# Refining a minibinder against a Panacea domain protein, one round at a time

The target is an antitoxin SocA-like protein containing a Panacea domain, and the sequence below may be only one domain of it. The binder is a 70-residue minibinder with three helices joined by loops. In each round, one or more residues were changed in the best design so far, called the baseline. Structures and outcomes alike are computed: a structure prediction model judged each variant's interface, and nothing was measured.

Target sequence: MPDAKTVAQYIIAFFQKAGDPVSNLKLQKLLYYVQGWHLGLYGKPAFEGSFQAWVHGPVNPDVYHQYKAFRWNPINEEVATPTSISSELTRHIDEVLDVYGVDSGWELERRTHLEAPWIDARRGLPPDAESTEVISNESMAQFFKQQAAA

Starting binder sequence: MSVEEKRARWRAREEERVLKKVEKMFPEAVPELKELAAEGPDYDTPFERLKFFNKVKRAYEARMAREGRR

This is the structural model for those sequences.
């Protein structure tokens, strides 16, 4: 099972090659959906790491801090496609990118704001209040398993 | 229901949403969409579909810039 940074590199390389470099915001949301759907479909995480319920939606802090120098700008750097991700996990990532990759980071943020894992981890805070509360894998698994069954 | 059946239902649901999004966000890009689709890159993979979407978007934005729109 790879770490979150390896999956992040795969996503960054994907969008770089597609001519649409991803921002840190959009990267975080795509990572979240990769993990969430993997938990919902397969009952186990796709990668190591956790998400926190930030104002702008779910964030993996380790990946965030690695790319924070770009701020809100696209991560416009050459990143090699990792070779350490299994073909099965690559298929899963590609399918998530197929579903969500056309949405902006802002649109994906809005989507996560309407979903139970982020909402419940906010514990009733106003939408603009800062928080680092963890969005548990159990909460994500419960939500995405329900979505997979719908 | 098997994992494959769950994935197929998920993909079908979201595919419809993506198609409606393209129609809604870029209604003025239909000419560019038709022209680029006639050139016919293979859209069987997620990577090629994203590339096509971005080509349509860039072509539309270039046309709007020439016409002085914002």
């Amino acid at each position: 099972m790879p770490d979150a940074k390896t999956v992040a590199q795969y996503i960054i390389a994907f969008f770089q090659k597609a001519g649409d470099p991803v921002s840190n915001l959009k990267l975080q949301k795509l990572l979240y959906y990769v993990q969430g759907w993997h938990l919902g479909l397969y009952g186990k995480p796709a990668f190591e790491g956790s998400f926190q319920a930030w104002v702008h939606g779910p964030v993996n802090p380790d990946v965030y801090h690695q790319y924070k120098a770009f701020r809100w700008n696209p991560i416009n750097e050459e990143v090699a496609t990792p070779t350490s991700i299994s073909s099965e996990l690559t298929r899963h990532i590609d399918e998530v990118l197929d579903v969500y990759g056309v949405d902006s980071g802002w649109e994906l943020e809005r989507r996560t704001h309407l979903e139970a894992p982020w909402i419940d981890a906010r514990r009733g805070l106003p939408p603009d209040a800062e928080s680092t509360e963890v969005i548990s894998n159990e909460s994500m698994a419960q939500f995405f398993k329900q979505q997979a069954a719908a | 229901m098997s994992v494959e059946e769950k994935r197929a239902r998920w993909r079908a649901r979201e595919e419809e949403r993506v198609l409606k999004k393209v129609e809604k966000m870029f209604p003025e890009a239909v000419p560019e969409l038709k022209e680029l689709a006639a050139e016919g890159p293979d859209y069987d993979t997620p990577f090629e579909r994203l590339k096509f979407f971005n080509k349509v978007k860039r072509a539309y934005e270039a046309r709007m810039a020439r016409e002085g729109r914002r």

The site considered here is mostly helical. The target offers aromatic and greasy residues, including Phe14, Phe15, Trp37, Leu41, Tyr42 and Tyr100, beside a run of acidic ones: Asp94, Glu95, Asp98, Asp103 and Glu107. Arg91 and Arg111 add isolated positive charges. The starting binder had no pose the model trusted, so its contacts cannot be described.

## Round 1: Leu50→Asn

The first change replaced Leu50, on the binder's third helix, with asparagine. Following Leu50→Asn, the target was predicted to be bound worse than by the baseline, so leucine stayed. Neither version had a reliable pose, so no contact can be blamed. The change swapped a greasy side chain for a polar one of similar size, which suggests that this position prefers to be nonpolar.

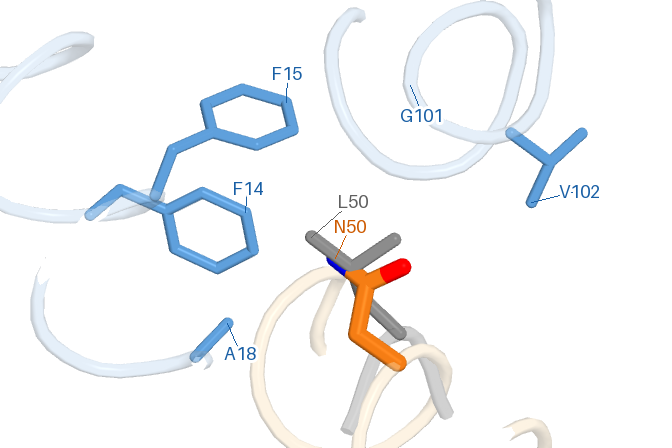
Binder Leu50→Asn near target Phe14, Phe15, Ala18, Gly101 and Val102, with the old side chain gray, the new one orange and the target's residues blue. These views use one predicted model apiece and draw its polar contacts as dashes; the discussion ignores those that don't recur across predictions.

## Round 2: Trp10→Met, Leu50→Glu and Lys51→Ser

This round joined a change on helix 1, Trp10→Met, to two on helix 3, Leu50→Glu and Lys51→Ser. Our model estimated that the trio diminished binding, and the baseline was kept. The poses were again too uncertain to read. Glutamate put a negative charge where leucine had been, on a binder facing a largely acidic site, and that may have hurt. The three effects cannot be separated.

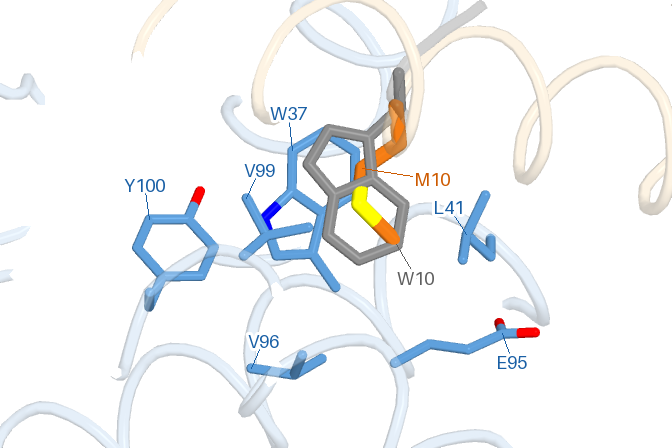
Binder Trp10→Met beside target Trp37, Leu41, Glu95, Val96, Val99 and Tyr100.

## Round 3: Val3→Leu, Arg7→Val and Lys21→Leu

All three changes lay on helix 1: Val3→Leu, Arg7→Val and Lys21→Leu. With them, predicted binding came out weaker than for the baseline, which was left unaltered. No trusted pose showed what the original side chains had been doing. Two of the changes removed positive charges, a plausible cost beside so many acidic target residues, though the round does not show which change mattered.

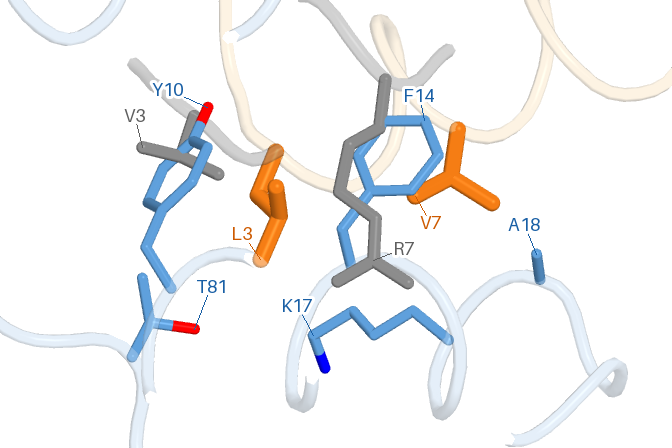
Binder Arg7→Val and Val3→Leu, with the old binder laid onto the new pose, near target Tyr10, Phe14, Lys17, Ala18 and Thr81.

## Round 4: Arg17→Asn, Phe47→Trp and Arg49→Asn

Here Arg17→Asn on helix 1 was combined with Phe47→Trp and Arg49→Asn on helix 3. The triple variant was, by prediction, no gain and no loss, and the baseline was not replaced. With no dependable contacts before or after, the result has no structural explanation. A level outcome from three changes may also hide effects that cancelled, so it does not show that each position is tolerant.

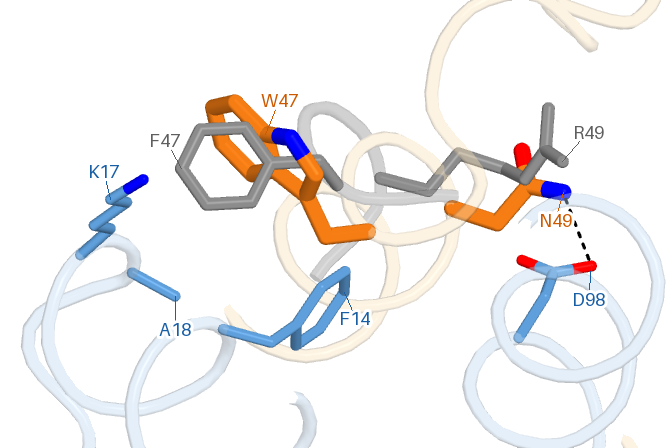
Binder Phe47→Trp and Arg49→Asn close to target Phe14, Lys17, Ala18 and Asp98.

## Round 5: Glu14→Tyr

A single change on helix 1 turned Glu14 into tyrosine. Think of Glu14→Tyr as a predicted downgrade to binding; glutamate was retained. The model still offered no firm pose, but the change stood alone, so the loss belongs to this position. Tyrosine is bulkier and lacks glutamate's negative charge. Target Arg111 lies in this region, so the missing charge is one possible reason.

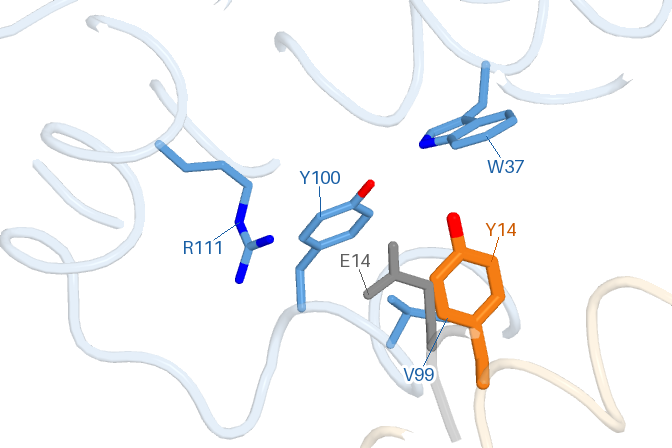
Binder Glu14→Tyr beside target Trp37, Val99, Tyr100 and Arg111.

## Round 6: Arg7→Ile

Arg7 on helix 1 was changed again, this time alone, to isoleucine. Following Arg7→Ile, the target was predicted to be bound worse than by the baseline, so Arg7 remained. Its contacts were still unresolved. Isoleucine is greasy and uncharged, and the loss fits the idea that a positive charge is useful here, near target Glu95. Unlike round 3, this test isolated the position.

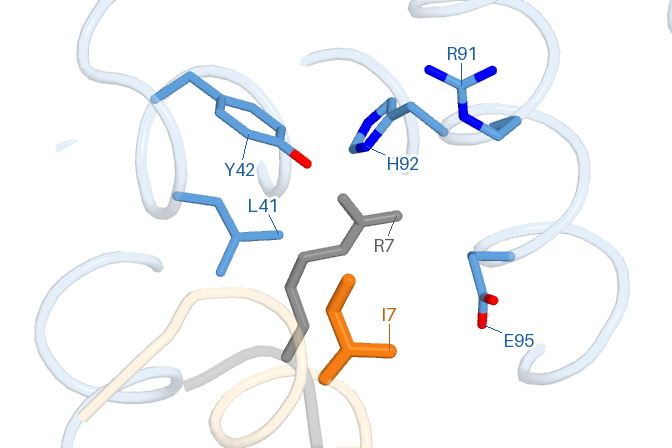
Binder Arg7→Ile near target Leu41, Tyr42, Arg91, His92 and Glu95.

## Round 7: Arg49→Ile

On helix 3, Arg49 became isoleucine. Our model estimated that Arg49→Ile boosted binding by a large margin, and the variant became the new baseline. The model also now gave readable contacts: Ile49 packed against target Asp98, and its backbone hydrogen-bonded to the same residue. An arginine might seem the natural partner for an aspartate, yet the prediction favored the smaller, uncharged side chain. Perhaps its compact greasy shape suited close packing better.

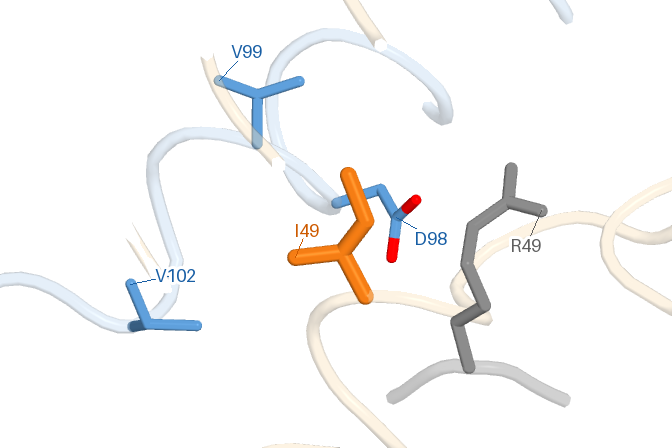
Binder Arg49→Ile, with the old binder laid onto the new pose, near target Asp98, Val99 and Val102.

## Round 8: Ala37→Tyr and Asp42→Gly

Ala37→Tyr, on helix 2, was paired with Asp42→Gly, in the loop that follows. With both, predicted binding came out stronger than for the baseline, and both were carried forward. Neither position held a steady target contact before or after. Elsewhere, Trp10 gained packing on Leu41, Glu14 a hydrogen bond to Tyr100, and Val18 packing on Val102. Lys21 lost contact with Val102, and Phe47 with Asp94 and Asp98. These shifts do not reveal which change helped.

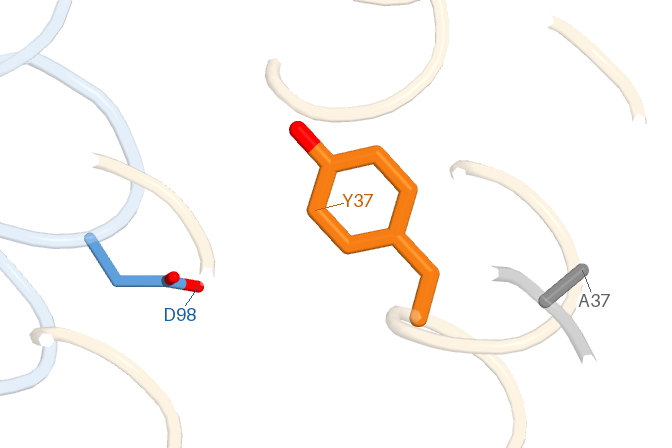
Binder Ala37→Tyr, with the old binder laid onto the new pose, near target Asp98.

## Round 9: Val3→Ile, Arg13→Thr and Val18→Phe

Three helix 1 residues changed: Val3→Ile, Arg13→Thr and Val18→Phe. The combined variant was dropped, predicted to bind the target far worse. Positions 3 and 18 kept their packing on Tyr42 and Val102. Arg13, however, had hydrogen-bonded to the backbone of Gln147 and Ala150, and Thr13 made no steady contact. Trp10 and Glu14 also lost hydrogen bonds to Tyr100. Threonine is probably too short to replace arginine's reach, though the larger Phe18 is not cleared.

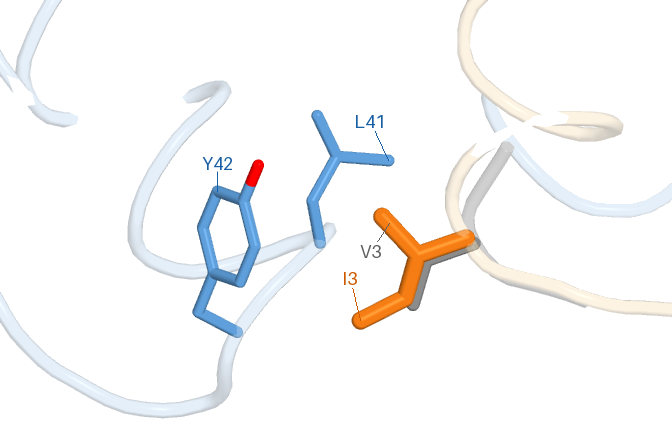
Binder Val3→Ile beside target Leu41 and Tyr42.

## Round 10: Leu33→Phe, Gly42→Ala and Ile49→Arg

This round put Leu33→Phe on helix 2 and Gly42→Ala in the loop, and returned position 49 to arginine through Ile49→Arg. Think of the set as a severe predicted downgrade to binding; the baseline stood. Leu33 and Gly42 had no steady target contact, and Ile49 only grazed Asp98 and Val102. The variant lost its trustworthy pose altogether. Restoring the long, charged arginine may be the main cost, in keeping with round 7, but the other two changes could contribute.

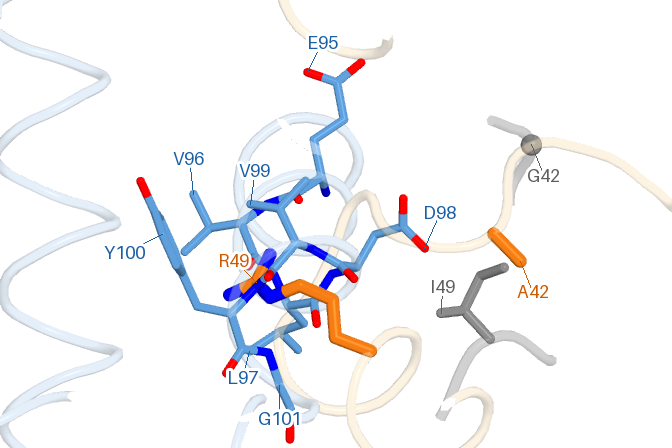
Binder Ile49→Arg and Gly42→Ala, with the variant laid onto the earlier design's pose, near target Glu95, Val96, Asp98, Val99 and Tyr100.

## Round 11: Arg7→His, Glu14→Asp and Asn54→Tyr

Arg7→His and Glu14→Asp, on helix 1, came with Asn54→Tyr on helix 3. Following these changes, the target was predicted to be bound far worse than by the baseline, which was kept. Arg7 had packed on Leu41, hydrogen-bonded to Tyr42 and formed a salt bridge with Glu95, despite lying near the like-charged Arg91. Glu14 had paired with Arg111 and touched Val99 and Tyr100, while Asn54 had hydrogen-bonded to Asp20. The variant had no clear pose. Smaller or less charged replacements at 7 and 14 probably weakened those pairings.

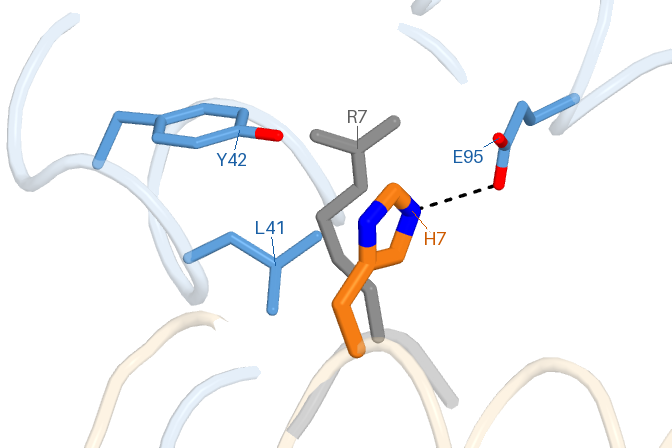
Binder Arg7→His beside target Leu41, Tyr42 and Glu95.

## Round 12: Arg7→Met, Lys21→Ile and Phe47→Ser

Arg7→Met and Lys21→Ile altered helix 1, and Phe47→Ser altered helix 3. Our model estimated that together they greatly diminished binding, so none was adopted. Arg7 had bridged to Glu95, and Lys21 to Asp103 and Glu107. Phe47 had packed on Phe14, Lys17 and Ala18. The variant's own contacts could not be resolved. Losing two positive charges opposite acidic residues is a likely part of the cost, with the small, polar serine another candidate.

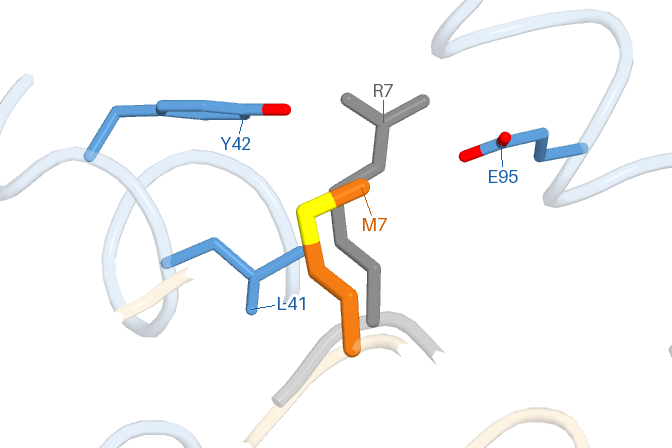
Binder Arg7→Met, with the variant laid onto the earlier design's pose, near target Leu41, Tyr42 and Glu95.

## Round 13: Glu15→Val, Tyr43→Arg and Phe53→Tyr

Glu15→Val on helix 1 was joined by Tyr43→Arg and Phe53→Tyr on helix 3. With all three, predicted binding came out stronger than for the baseline, and all were carried forward. Glu15 had sat close to the like-charged Asp98, whereas Val15 lightly met Val99. Arg43 came just within reach of Asp94, and Tyr53 kept the packing on Val102. Tyr37 now packed on Asp98 and hydrogen-bonded to its backbone. Relief of the repulsion between Glu15 and Asp98 may have helped, but no change was tested alone.

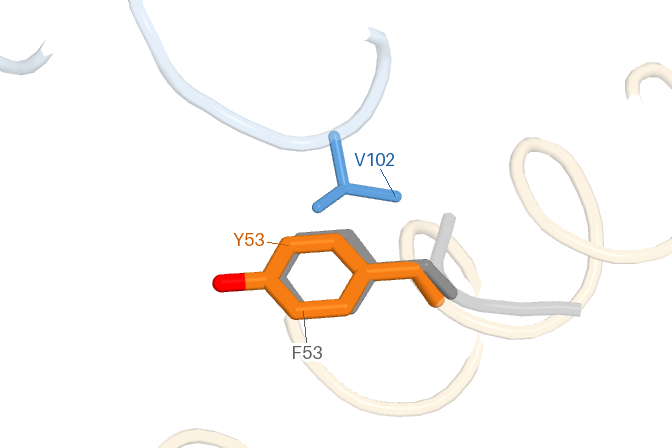
Binder Phe53→Tyr near target Val102.

## Round 14: Glu14→Asp, Val18→Leu, Leu50→Val and Lys51→Phe

Glu14→Asp and Val18→Leu on helix 1 were combined with Leu50→Val and Lys51→Phe on helix 3. The quadruple variant was dropped, predicted to bind the target far worse. Leu18 still packed on Val102, Phe51 still met Ala18 only lightly, and Val50 even added contacts with Ala18 and Gly101. Asp14, by contrast, kept Val99 but lost Tyr100 and the salt bridge with Arg111. Aspartate's shorter side chain offers a likely partial explanation.

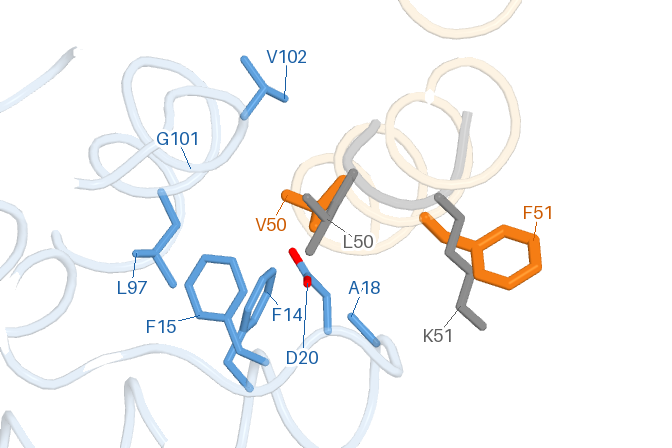
Binder Leu50→Val and Lys51→Phe near target Phe14, Phe15, Ala18, Asp20, Gly101 and Val102.

## Round 15: Arg17→Lys and Arg43→Leu

Arg17→Lys on helix 1 accompanied Arg43→Leu on helix 3. Think of the pair as a predicted downgrade to binding; both arginines stayed. Arg17 had hydrogen-bonded to the backbone of Val99 and bridged to Asp103. Lys17 kept neither contact, only the unhelpful closeness to the target's Arg111. Leu43 lost the light touch on Asp94. Lysine has the same charge but fewer hydrogen-bonding groups than arginine, which may explain part of the loss.

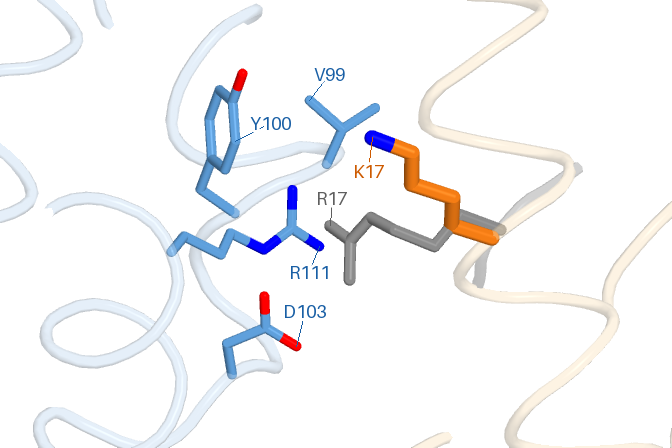
Binder Arg17→Lys beside target Val99, Tyr100, Asp103 and Arg111.

## Round 16: Trp10→Tyr, Pro46→Asn, Leu50→His and Tyr53→Leu

Trp10→Tyr on helix 1 came with Pro46→Asn, Leu50→His and Tyr53→Leu on helix 3. Following these changes, the target was predicted to be bound worse than by the baseline, which was retained. Trp10 had packed on Trp37, Leu41, Glu95 and Val96 and hydrogen-bonded to Tyr100; Tyr10 kept only Trp37. Asn46 gained a hydrogen bond to the backbone of Asp94, His50 still packed on Phe14 and Phe15, and Leu53 still met Val102. Tyrosine's smaller ring system may cover less of the site, but the round does not isolate it.

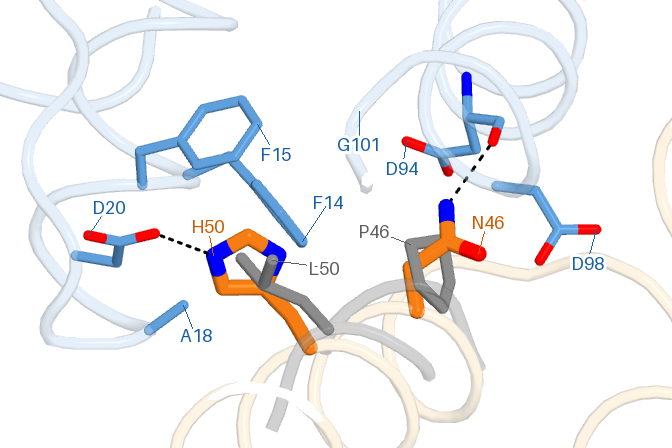
Binder Leu50→His and Pro46→Asn near target Phe14, Phe15, Ala18, Asp20, Asp94 and Asp98.

## Round 17: Glu28→Asp, Glu39→Lys, Pro46→Ala and Phe47→Leu

Glu28→Asp and Glu39→Lys on helix 2 were grouped with Pro46→Ala and Phe47→Leu on helix 3. Our model estimated that the group boosted binding, and it became the baseline. Positions 28 and 39 touched nothing on the target before or after. Ala46 kept Phe14 and Asp98 but gave up Asp94, while Leu47 preserved Phe47's packing on Phe14, Lys17 and Ala18. Arg11 gained packing on Glu95 and a hydrogen bond to its backbone. The contacts do not settle which change brought the benefit.

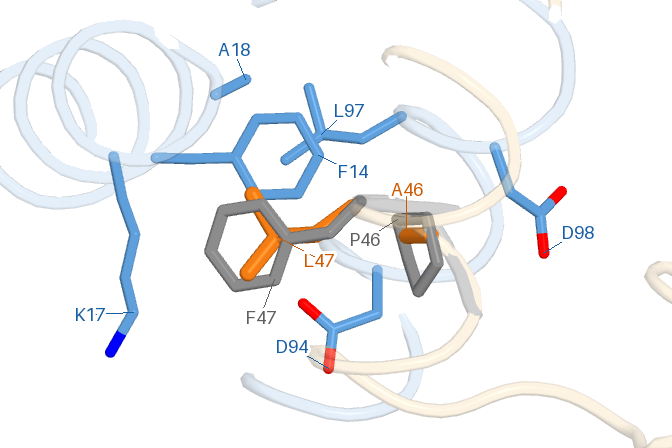
Binder Phe47→Leu and Pro46→Ala beside target Phe14, Lys17, Ala18, Asp94 and Asp98.

## Round 18: Met1→Trp and Trp10→Val

Met1→Trp, at the binder's flexible start, was paired with Trp10→Val on helix 1. With both, predicted binding came out about equal to the baseline, so neither was carried forward. Trp1 lost Met1's packing on Ala149. Val10 kept Trp37 and gained Ala148, but lost Leu41, Glu95, Val96 and the hydrogen bond to Tyr100. Arg11 also lost its contacts with Glu95. So many losses without a predicted penalty are not explained by the contacts.

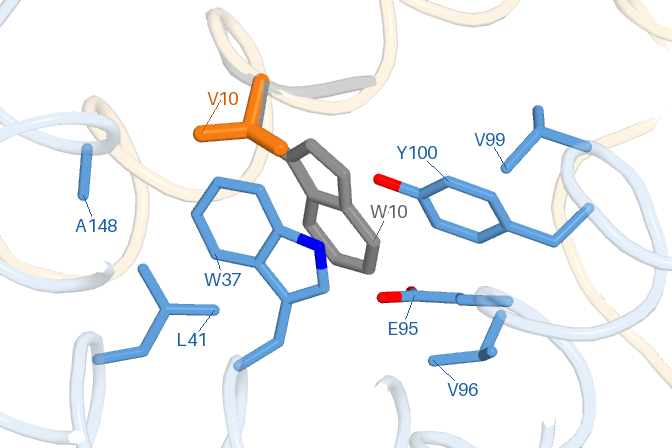
Binder Trp10→Val near target Trp37, Leu41, Glu95, Val96, Tyr100 and Ala148.

## The best design and what this target wants

The best design overall was the round 17 variant, predicted to bind far better than the start, with a confident modelled interface.

Final binder sequence: MSVEEKRARWRAREVERVLKKVEKMFPDAVPELKELYAKGPGRDTALEILKFYNKVKRAYEARMAREGRR

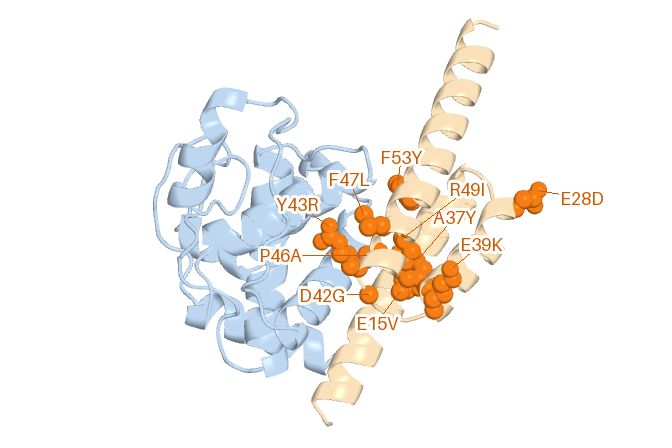
The whole final complex, with the target pale blue, the binder pale orange and the side chains that differ from the start as orange spheres.

The predictions favor a binder whose first helix brings positive charge to the target's acidic residues. Arg7 has the firmest support: isoleucine alone weakened predicted binding, and valine, histidine and methionine all appeared in losing groups. Arg17 and Lys21 fit the same pattern through Asp103, less certainly, since Arg17→Asn sat in a neutral group. Glu14 is the useful exception, a negative charge facing Arg111. Tyrosine alone was worse there, and aspartate fared badly in two groups.

The third helix is favored when it presents compact, greasy side chains. Ile49 brought the clearest single gain, and leucine at 50 outdid asparagine on its own, while glutamate, valine and histidine appeared only in losing groups. At 47, leucine was part of a winning group and serine of a losing one, so a nonpolar residue looks sensible.

Other lessons are softer. Trp10 makes many modelled contacts, but the neutral result with valine means it may not be essential. Tyr37, Val15, Arg43 and Ala46 arrived in winning groups, so their separate worth is unknown. The predictions advise against arginine at 49, polar replacements at 50, and loss of charge at 7 or 14.